Target, an acyl dehydratase from Acetobacteraceae (possibly a single domain of it): MMRDDALPEVSLLVDRAAILAYAAITDDFNPLHVDEAFAAGTPYGRPIAHGMLSLNLVWQSLRRAFGDAVPIALEVRFVRPVLQDTRVTAGGRRRAGDDGYEVWVRDAEGQDVIRGLAWPGVGGGRDA

Starting binder, a nanobody: EVQLVESGGGLVRAGGSLRLSCAASLRTSDDRIVYYGWFRQDPGKEREFVAAIDWSDGSTSYPDSVKGRFTISKDNARNAVYLQMNNLKPEDTAVYYCAVLVVSRATGEVDDYWGQGTQVTVSS

Predicted structure:
Amino acid sequence: MMRDDALPEVSLLVDRAAILAYAAITDDFNPLHVDEAFAAGTPYGRPIAHGMLSLNLVWQSLRRAFGDAVPIALEVRFVRPVLQDTRVTAGGRRRAGDDGYEVWVRDAEGQDVIRGLAWPGVGGGRDA
Amino acid sequence: EVQLVESGGGLVRAGGSLRLSCAASLRTSDDRIVYYGWFRQDPGKEREFVAAIDWSDGSTSYPDSVKGRFTISKDNARNAVYLQMNNLKPEDTAVYYCAVLVVSRATGEVDDYWGQGTQVTVSS
Repeated sequence: MMRDDALPEVSLLVDRAAILAYAAITDDFNPLHVDEAFAAGTPYGRPIAHGMLSLNLVWQSLRRAFGDAVPIALEVRFVRPVLQDTRVTAGGRRRAGDDGYEVWVRDAEGQDVIRGLAWPGVGGGRDA
Repeated sequence: EVQLVESGGGLVRAGGSLRLSCAASLRTSDDRIVYYGWFRQDPGKEREFVAAIDWSDGSTSYPDSVKGRFTISKDNARNAVYLQMNNLKPEDTAVYYCAVLVVSRATGEVDDYWGQGTQVTVSS
């Protein structure tokens, strides 16, 4: 149980090896993720990570805070891509006035990649 | 559903030329970037980028391996792209795939659509 407002931070350097490993696991080899020559000609200039790579960091932060057994309702928006060779950090804080948490993934410049809300202990996961 | 059909492959001698075609049915919107591209792959090798065109502004991109020899172009009315391949070399031998990549301008989320491929064989 967290006494602080803050969730544990989880960071990842999203290098080429990390992207290629994720591509292999998911069988998602979209050229925007894996092809450096193609990506160089786009406005991004470099490959971008799969969006779910960043979302997994949010789940890791939440599980470090609350453990595996606590159900958590999570709502997120992807708001910015993660360029290859960028460090990203998942974190969050308790919201004022309720039991929910703001959650995020931020790049090295502090810009949001993911914005979201999490409610630990909500939605016990079953219907009648 | 996006359907992509490539044509124009075949056998050609080194120094020769081929023209590949790809027709697609895809609606565009201004909140997305749409690339048409050509990629190639030999058995046992990684897929290689060959040419791309941004559908909205017509800008093109090529890797150094084909720059100056290959030209991608588009036909808006037919929703089609072409790859003119000149001065072909044995190392250009591959299955060539047409692809459409649809990218969200804001988030970078992507969809990709691929054709079945057309064989290009360059004999020495």

Numbering runs sequentially along each chain, without an antibody scheme. The target's site spans helical residues, including Pro31, Leu32, His33 and Phe38, loop residues such as Asn30, Thr42, Tyr44 and Val79 to Pro81, and Phe78 on a strand. The nanobody meets it with both CDR loops and framework. All structures and binding effects here come from calculation, not experiment.

Each design makes one substitution in the incumbent, the best binder so far, and is compared with it.

## Design 1: Ser61Gln

Ser61Gln, in CDR2, is computed to be strongly unfavorable. Serine only grazes the target's Gly41, and with glutamine no reliable complex emerges. The longer side chain may lack room, but so faint a contact explains little. Serine stays.

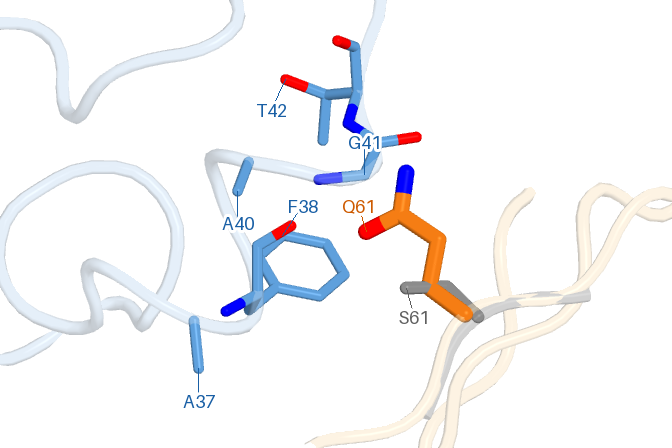
Ser61Gln superimposed on the incumbent's pose near target Ala37, Phe38, Gly41 and Thr42, with the old side chain gray, the new one orange and target residues blue. Each close-up shows one of several predicted models, with close polar atoms joined by dashes; the text follows the consensus of the predictions, so the two can differ.

## Design 2: Glu109Phe

The predicted effect of Glu109Phe, in CDR3, is negative. Glutamate skims the target's Phe78, whereas phenylalanine rests against both Phe78 and Gly51. The contacts do not explain the loss, which shows that touching more of the target need not improve a design. Glutamate is kept.

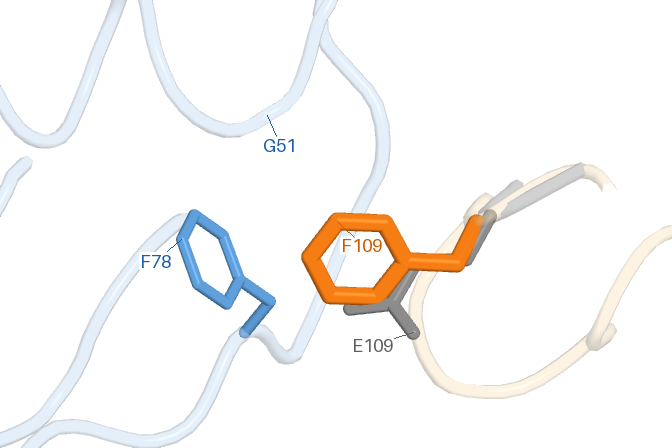
Glu109Phe with target Gly51 and Phe78.

## Design 3: Ser104Arg

For Ser104Arg, also in CDR3, the predicted effect is strongly negative. Position 104 makes a backbone hydrogen bond to the target's Tyr44, while the arginine variant cannot be placed with confidence. A long, charged side chain may disturb the loop shape behind that bond. The incumbent stands.

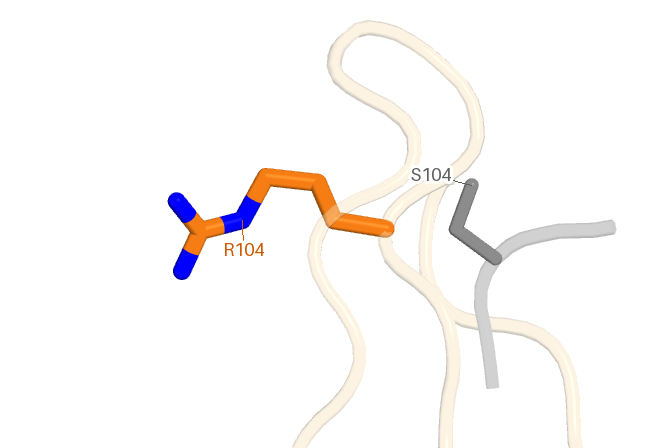
Ser104Arg overlaid on the incumbent's pose, with no target residue near enough to draw.

## Design 4: Tyr35Asp

In CDR1, Tyr35Asp is computed to be highly unfavorable. Tyrosine lies against the target's Phe38 and Thr42; with aspartate, the binding arrangement becomes uncertain. Trading a broad ring for a short carboxylate probably leaves Phe38 poorly covered, and tyrosine remains.

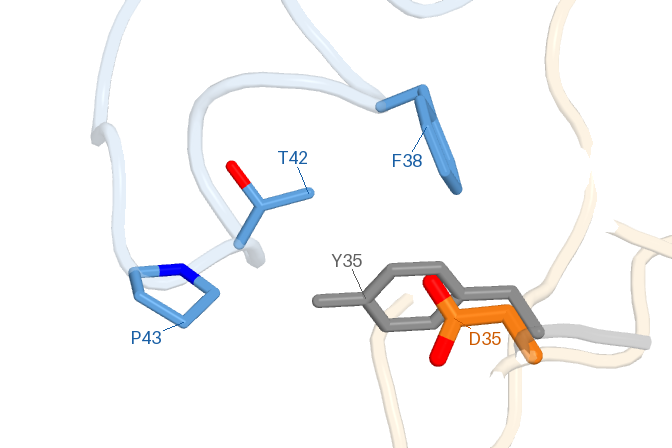
Tyr35Asp overlaid on the incumbent's pose beside target Phe38, Thr42 and Pro43.

## Design 5: Leu101Asp

Leu101Asp, in CDR3, has a large negative predicted effect. Leucine nestles against the target's Pro31 and Phe38, and the aspartate variant yields no dependable model. These nonpolar rings cannot replace the water a carboxylate sheds on burial, a likely reason for the loss. The substitution is dropped.

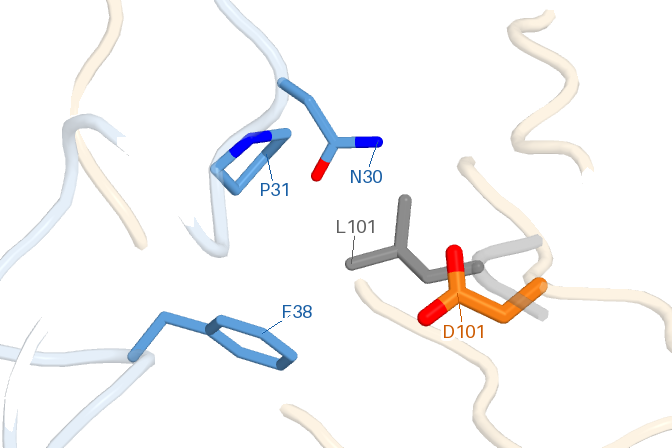
Leu101Asp overlaid on the incumbent's pose among target Asn30, Pro31 and Phe38.

## Design 6: Ile33Arg

The CDR1 substitution Ile33Arg is computed to be very unfavorable. Isoleucine makes only glancing contact with the target's Pro43, yet arginine leaves the complex unresolved. That contact hardly accounts for the result; perhaps isoleucine supports the binder's own loop. It stays in place.

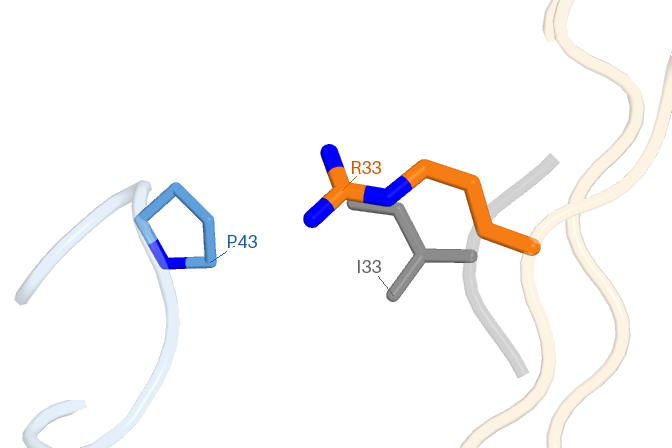
Ile33Arg overlaid on the incumbent's pose near target Pro43.

## Design 7: Asp112Tyr

With Asp112Tyr, in CDR3, the predicted effect is sharply negative. Aspartate sits against the target's Asn30, and no trustworthy pose is found for the tyrosine variant. A small polar group may suit this neighborhood better than a bulky ring. The starting sequence remains the incumbent.

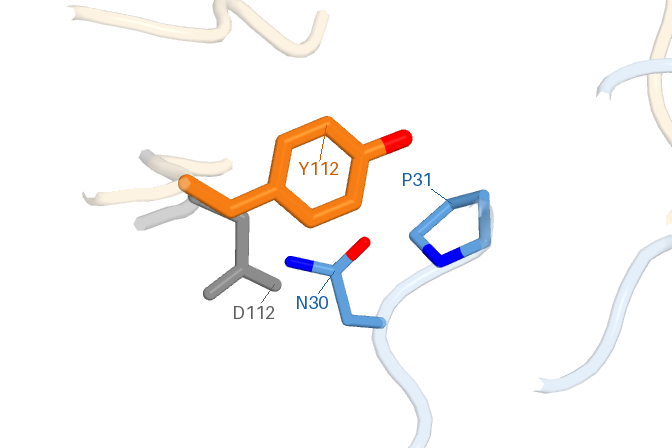
Asp112Tyr overlaid on the incumbent's pose beside target Asn30 and Pro31.

## Design 8: Ala52Met

Ala52Met, in CDR2, is computed to be favorable. Alanine already meets the target's Phe38; methionine keeps that contact and extends to Gly41. Its flexible, nonpolar chain plausibly fills space that a methyl group leaves empty. This design becomes the incumbent.

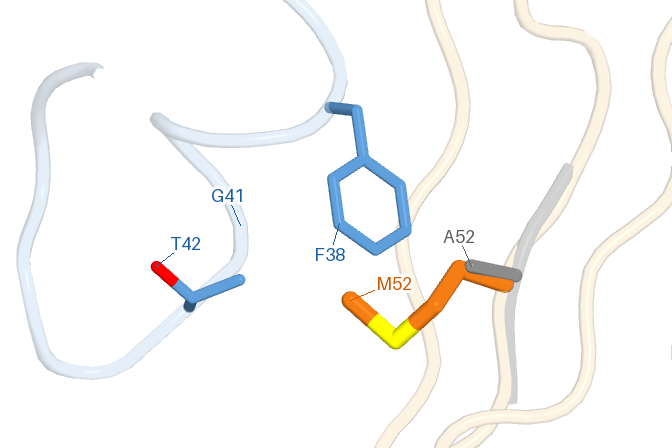
Ala52Met with target Phe38, Gly41 and Thr42.

## Design 9: Gly108Phe

The predicted effect of Gly108Phe, in CDR3, is positive. Glycine merely brushes the target's Tyr44, Ile48 and Pro81, whereas phenylalanine lies along Val79, Arg80 and Pro81. Covering this loop with a broad ring apparently outweighs the contact that the binder's Thr107 loses with target Phe78. Phe108 is carried forward alongside Met52.

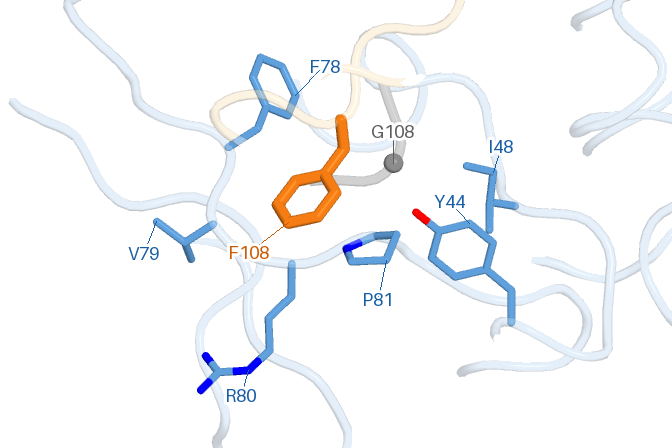
Gly108Phe with target Tyr44, Ile48 and Phe78 to Pro81.

## Design 10: Asp112Pro

Asp112Pro is computed to be strongly unfavorable. Proline still touches the target's Asn30, but the binder's Val110 loses contact with target His33. Proline restricts the backbone and may distort CDR3. Since tyrosine also fares poorly here, aspartate's own polarity or charge may matter, and it is retained.

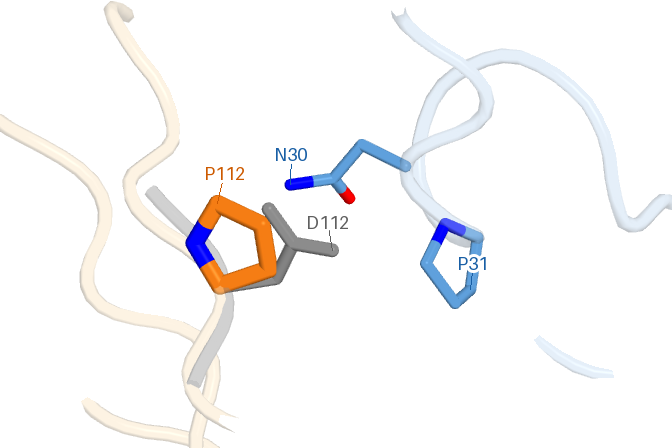
Asp112Pro with target Asn30 and Pro31.

## Design 11: Tyr35Met

Tyr35Met has a negative predicted effect. Methionine preserves tyrosine's contact with the target's Thr42 but gives up Phe38. The setback is milder than with aspartate, suggesting that nonpolar bulk helps but does not fully replace the aromatic ring. Tyrosine is kept.

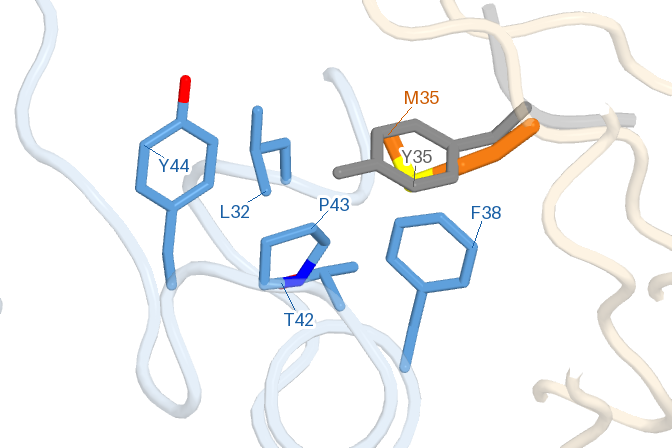
Tyr35Met with target Leu32, Phe38, Thr42, Pro43 and Tyr44.

## Design 12: Leu101Ile

Leu101Ile is computed to be favorable. Isoleucine meets the same target residues as leucine, Pro31 and Phe38. Meanwhile the binder's Val110 loses target Leu32, and its Asp112 comes close to the like-charged target Asp28. These shifts do not explain the gain, though branching nearer the backbone may improve the fit while preserving the nonpolar character that aspartate lacks. Ile101 joins the incumbent.

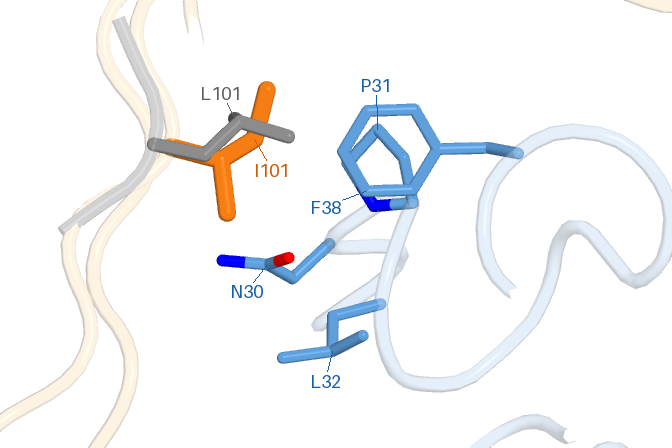
Leu101Ile with target Asn30, Pro31, Leu32 and Phe38.

## Design 13: Val110Tyr

The predicted effect of Val110Tyr, in CDR3, is roughly neutral. Valine touches the target's Asn30 and His33; tyrosine keeps His33 and exchanges Asn30 for Leu32 and Ile48. The binder's Ile101 and Val103 also gain contact with Leu32. The position seems to accommodate a ring without profiting from it, so valine stays.

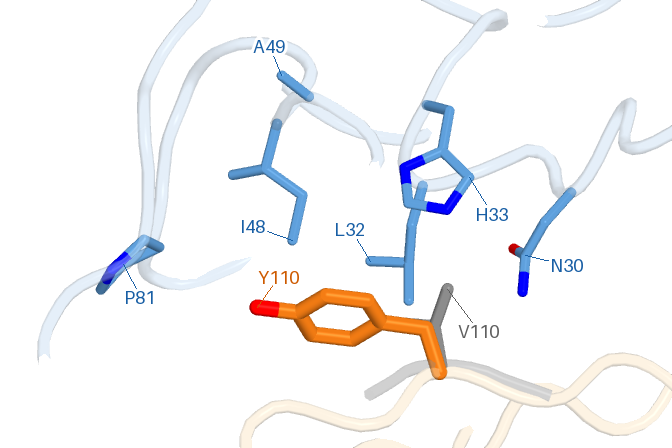
Val110Tyr with target Asn30, Leu32, His33, Ile48, Ala49 and Pro81.

## Design 14: Val103Ile

Val103Ile, in CDR3, is computed to make little difference. In the incumbent, valine only just reaches the target's Leu32 and Tyr44. The longer isoleucine settles against both, and the binder's Ile101 and Val110 pick up Leu32 as well. Again, extra contact around Leu32 brings no clear predicted benefit, and the incumbent is unchanged.

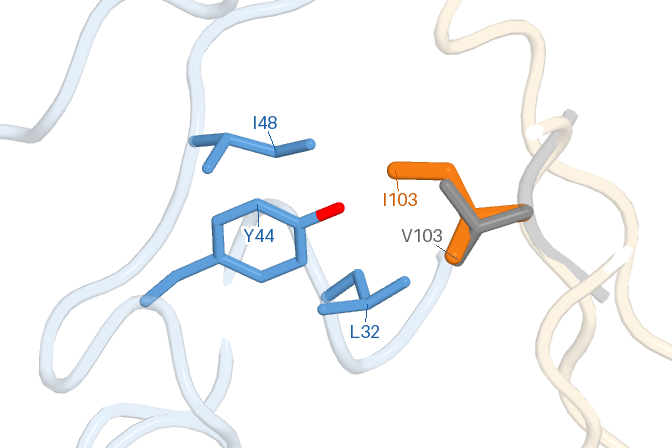
Val103Ile with target Leu32, Tyr44 and Ile48.

## Design 15: Phe108Met

For Phe108Met, the predicted effect is about even. In the current incumbent, phenylalanine spans the target's Phe78 through Pro81. Methionine retains Phe78 and Pro81 but releases Val79 and Arg80, while the binder's Val110 loses target Asn30. Nonpolar bulk thus appears to matter more here than aromaticity. Phenylalanine remains.

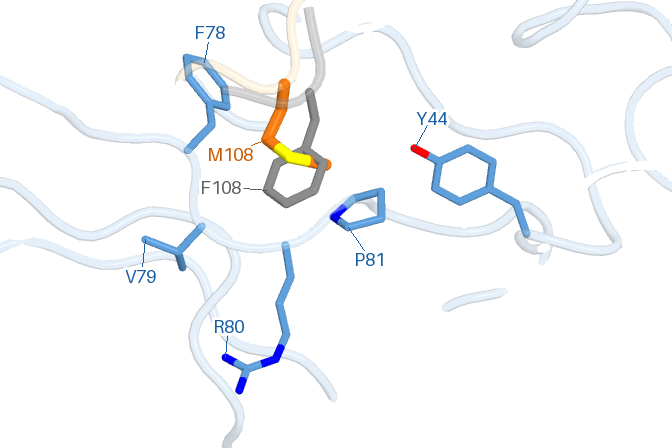
Phe108Met with target Tyr44 and Phe78 to Pro81.

## Design 16: Tyr35Gly

Tyr35Gly is computed to be severely unfavorable. It removes the side chain that meets the target's Phe38 and Thr42, and no convincing complex is modelled. Together with the aspartate and methionine results, this points to a need for a large, preferably aromatic residue. Tyrosine stays.

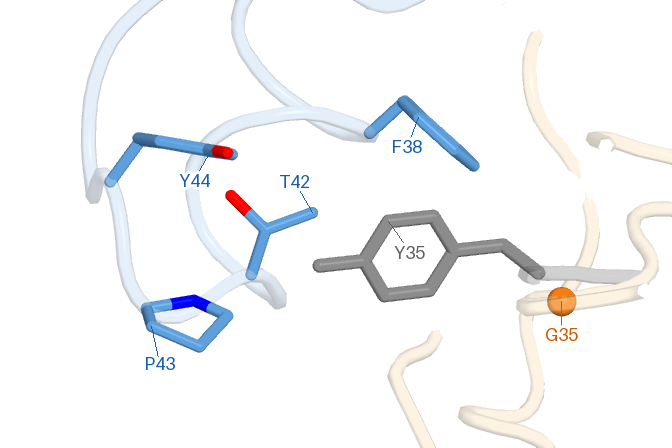
Tyr35Gly overlaid on the incumbent's pose near target Phe38, Thr42, Pro43 and Tyr44.

## The resulting binder and its site

The best design overall is design 12, which combines Ala52Met, Gly108Phe and Leu101Ile. It is predicted to be far better than the start, and its interface is modelled with confidence.

Its sequence: EVQLVESGGGLVRAGGSLRLSCAASLRTSDDRIVYYGWFRQDPGKEREFVAMIDWSDGSTSYPDSVKGRFTISKDNARNAVYLQMNNLKPEDTAVYYCAVIVVSRATFEVDDYWGQGTQVTVSS

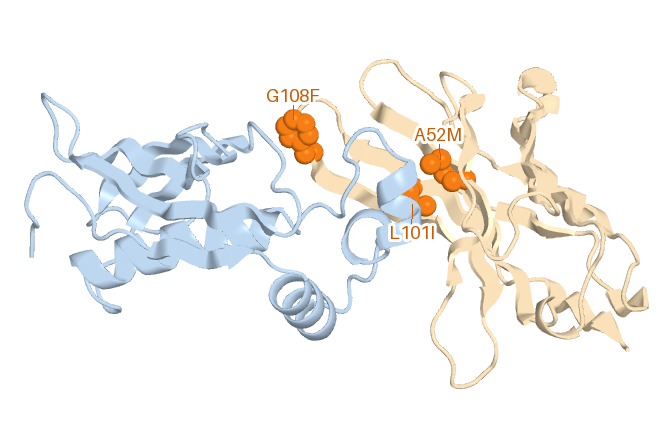
The final complex, with the target pale blue, the binder pale orange and the side chains that differ from the start as orange spheres.

The predictions favor a binder that surrounds the target's Pro31 and Phe38 with nonpolar side chains. Around this patch they prefer tyrosine at binder position 35, methionine over alanine at 52, and isoleucine over leucine at 101. The framework's Phe39, Phe49 and Trp114 complete the cover and its Arg47 hydrogen-bonds to the backbone of target Phe29, although none of these is varied. A second patch, target Phe78 to Pro81, favors a large nonpolar residue at binder position 108, with phenylalanine and methionine about equal. Beside target Asn30, the binder's Asp112 is preferred to tyrosine or proline, despite the nearby charge of target Asp28.

The predictions argue against aspartate at binder positions 35 and 101, glycine at 35, arginine at 33 or 104, glutamine at 61 and phenylalanine at 109. Extra bulk at 103 or 110 is tolerated without gain. What this target appears to reward is well-fitted nonpolar cover over its two patches, more than added contact elsewhere.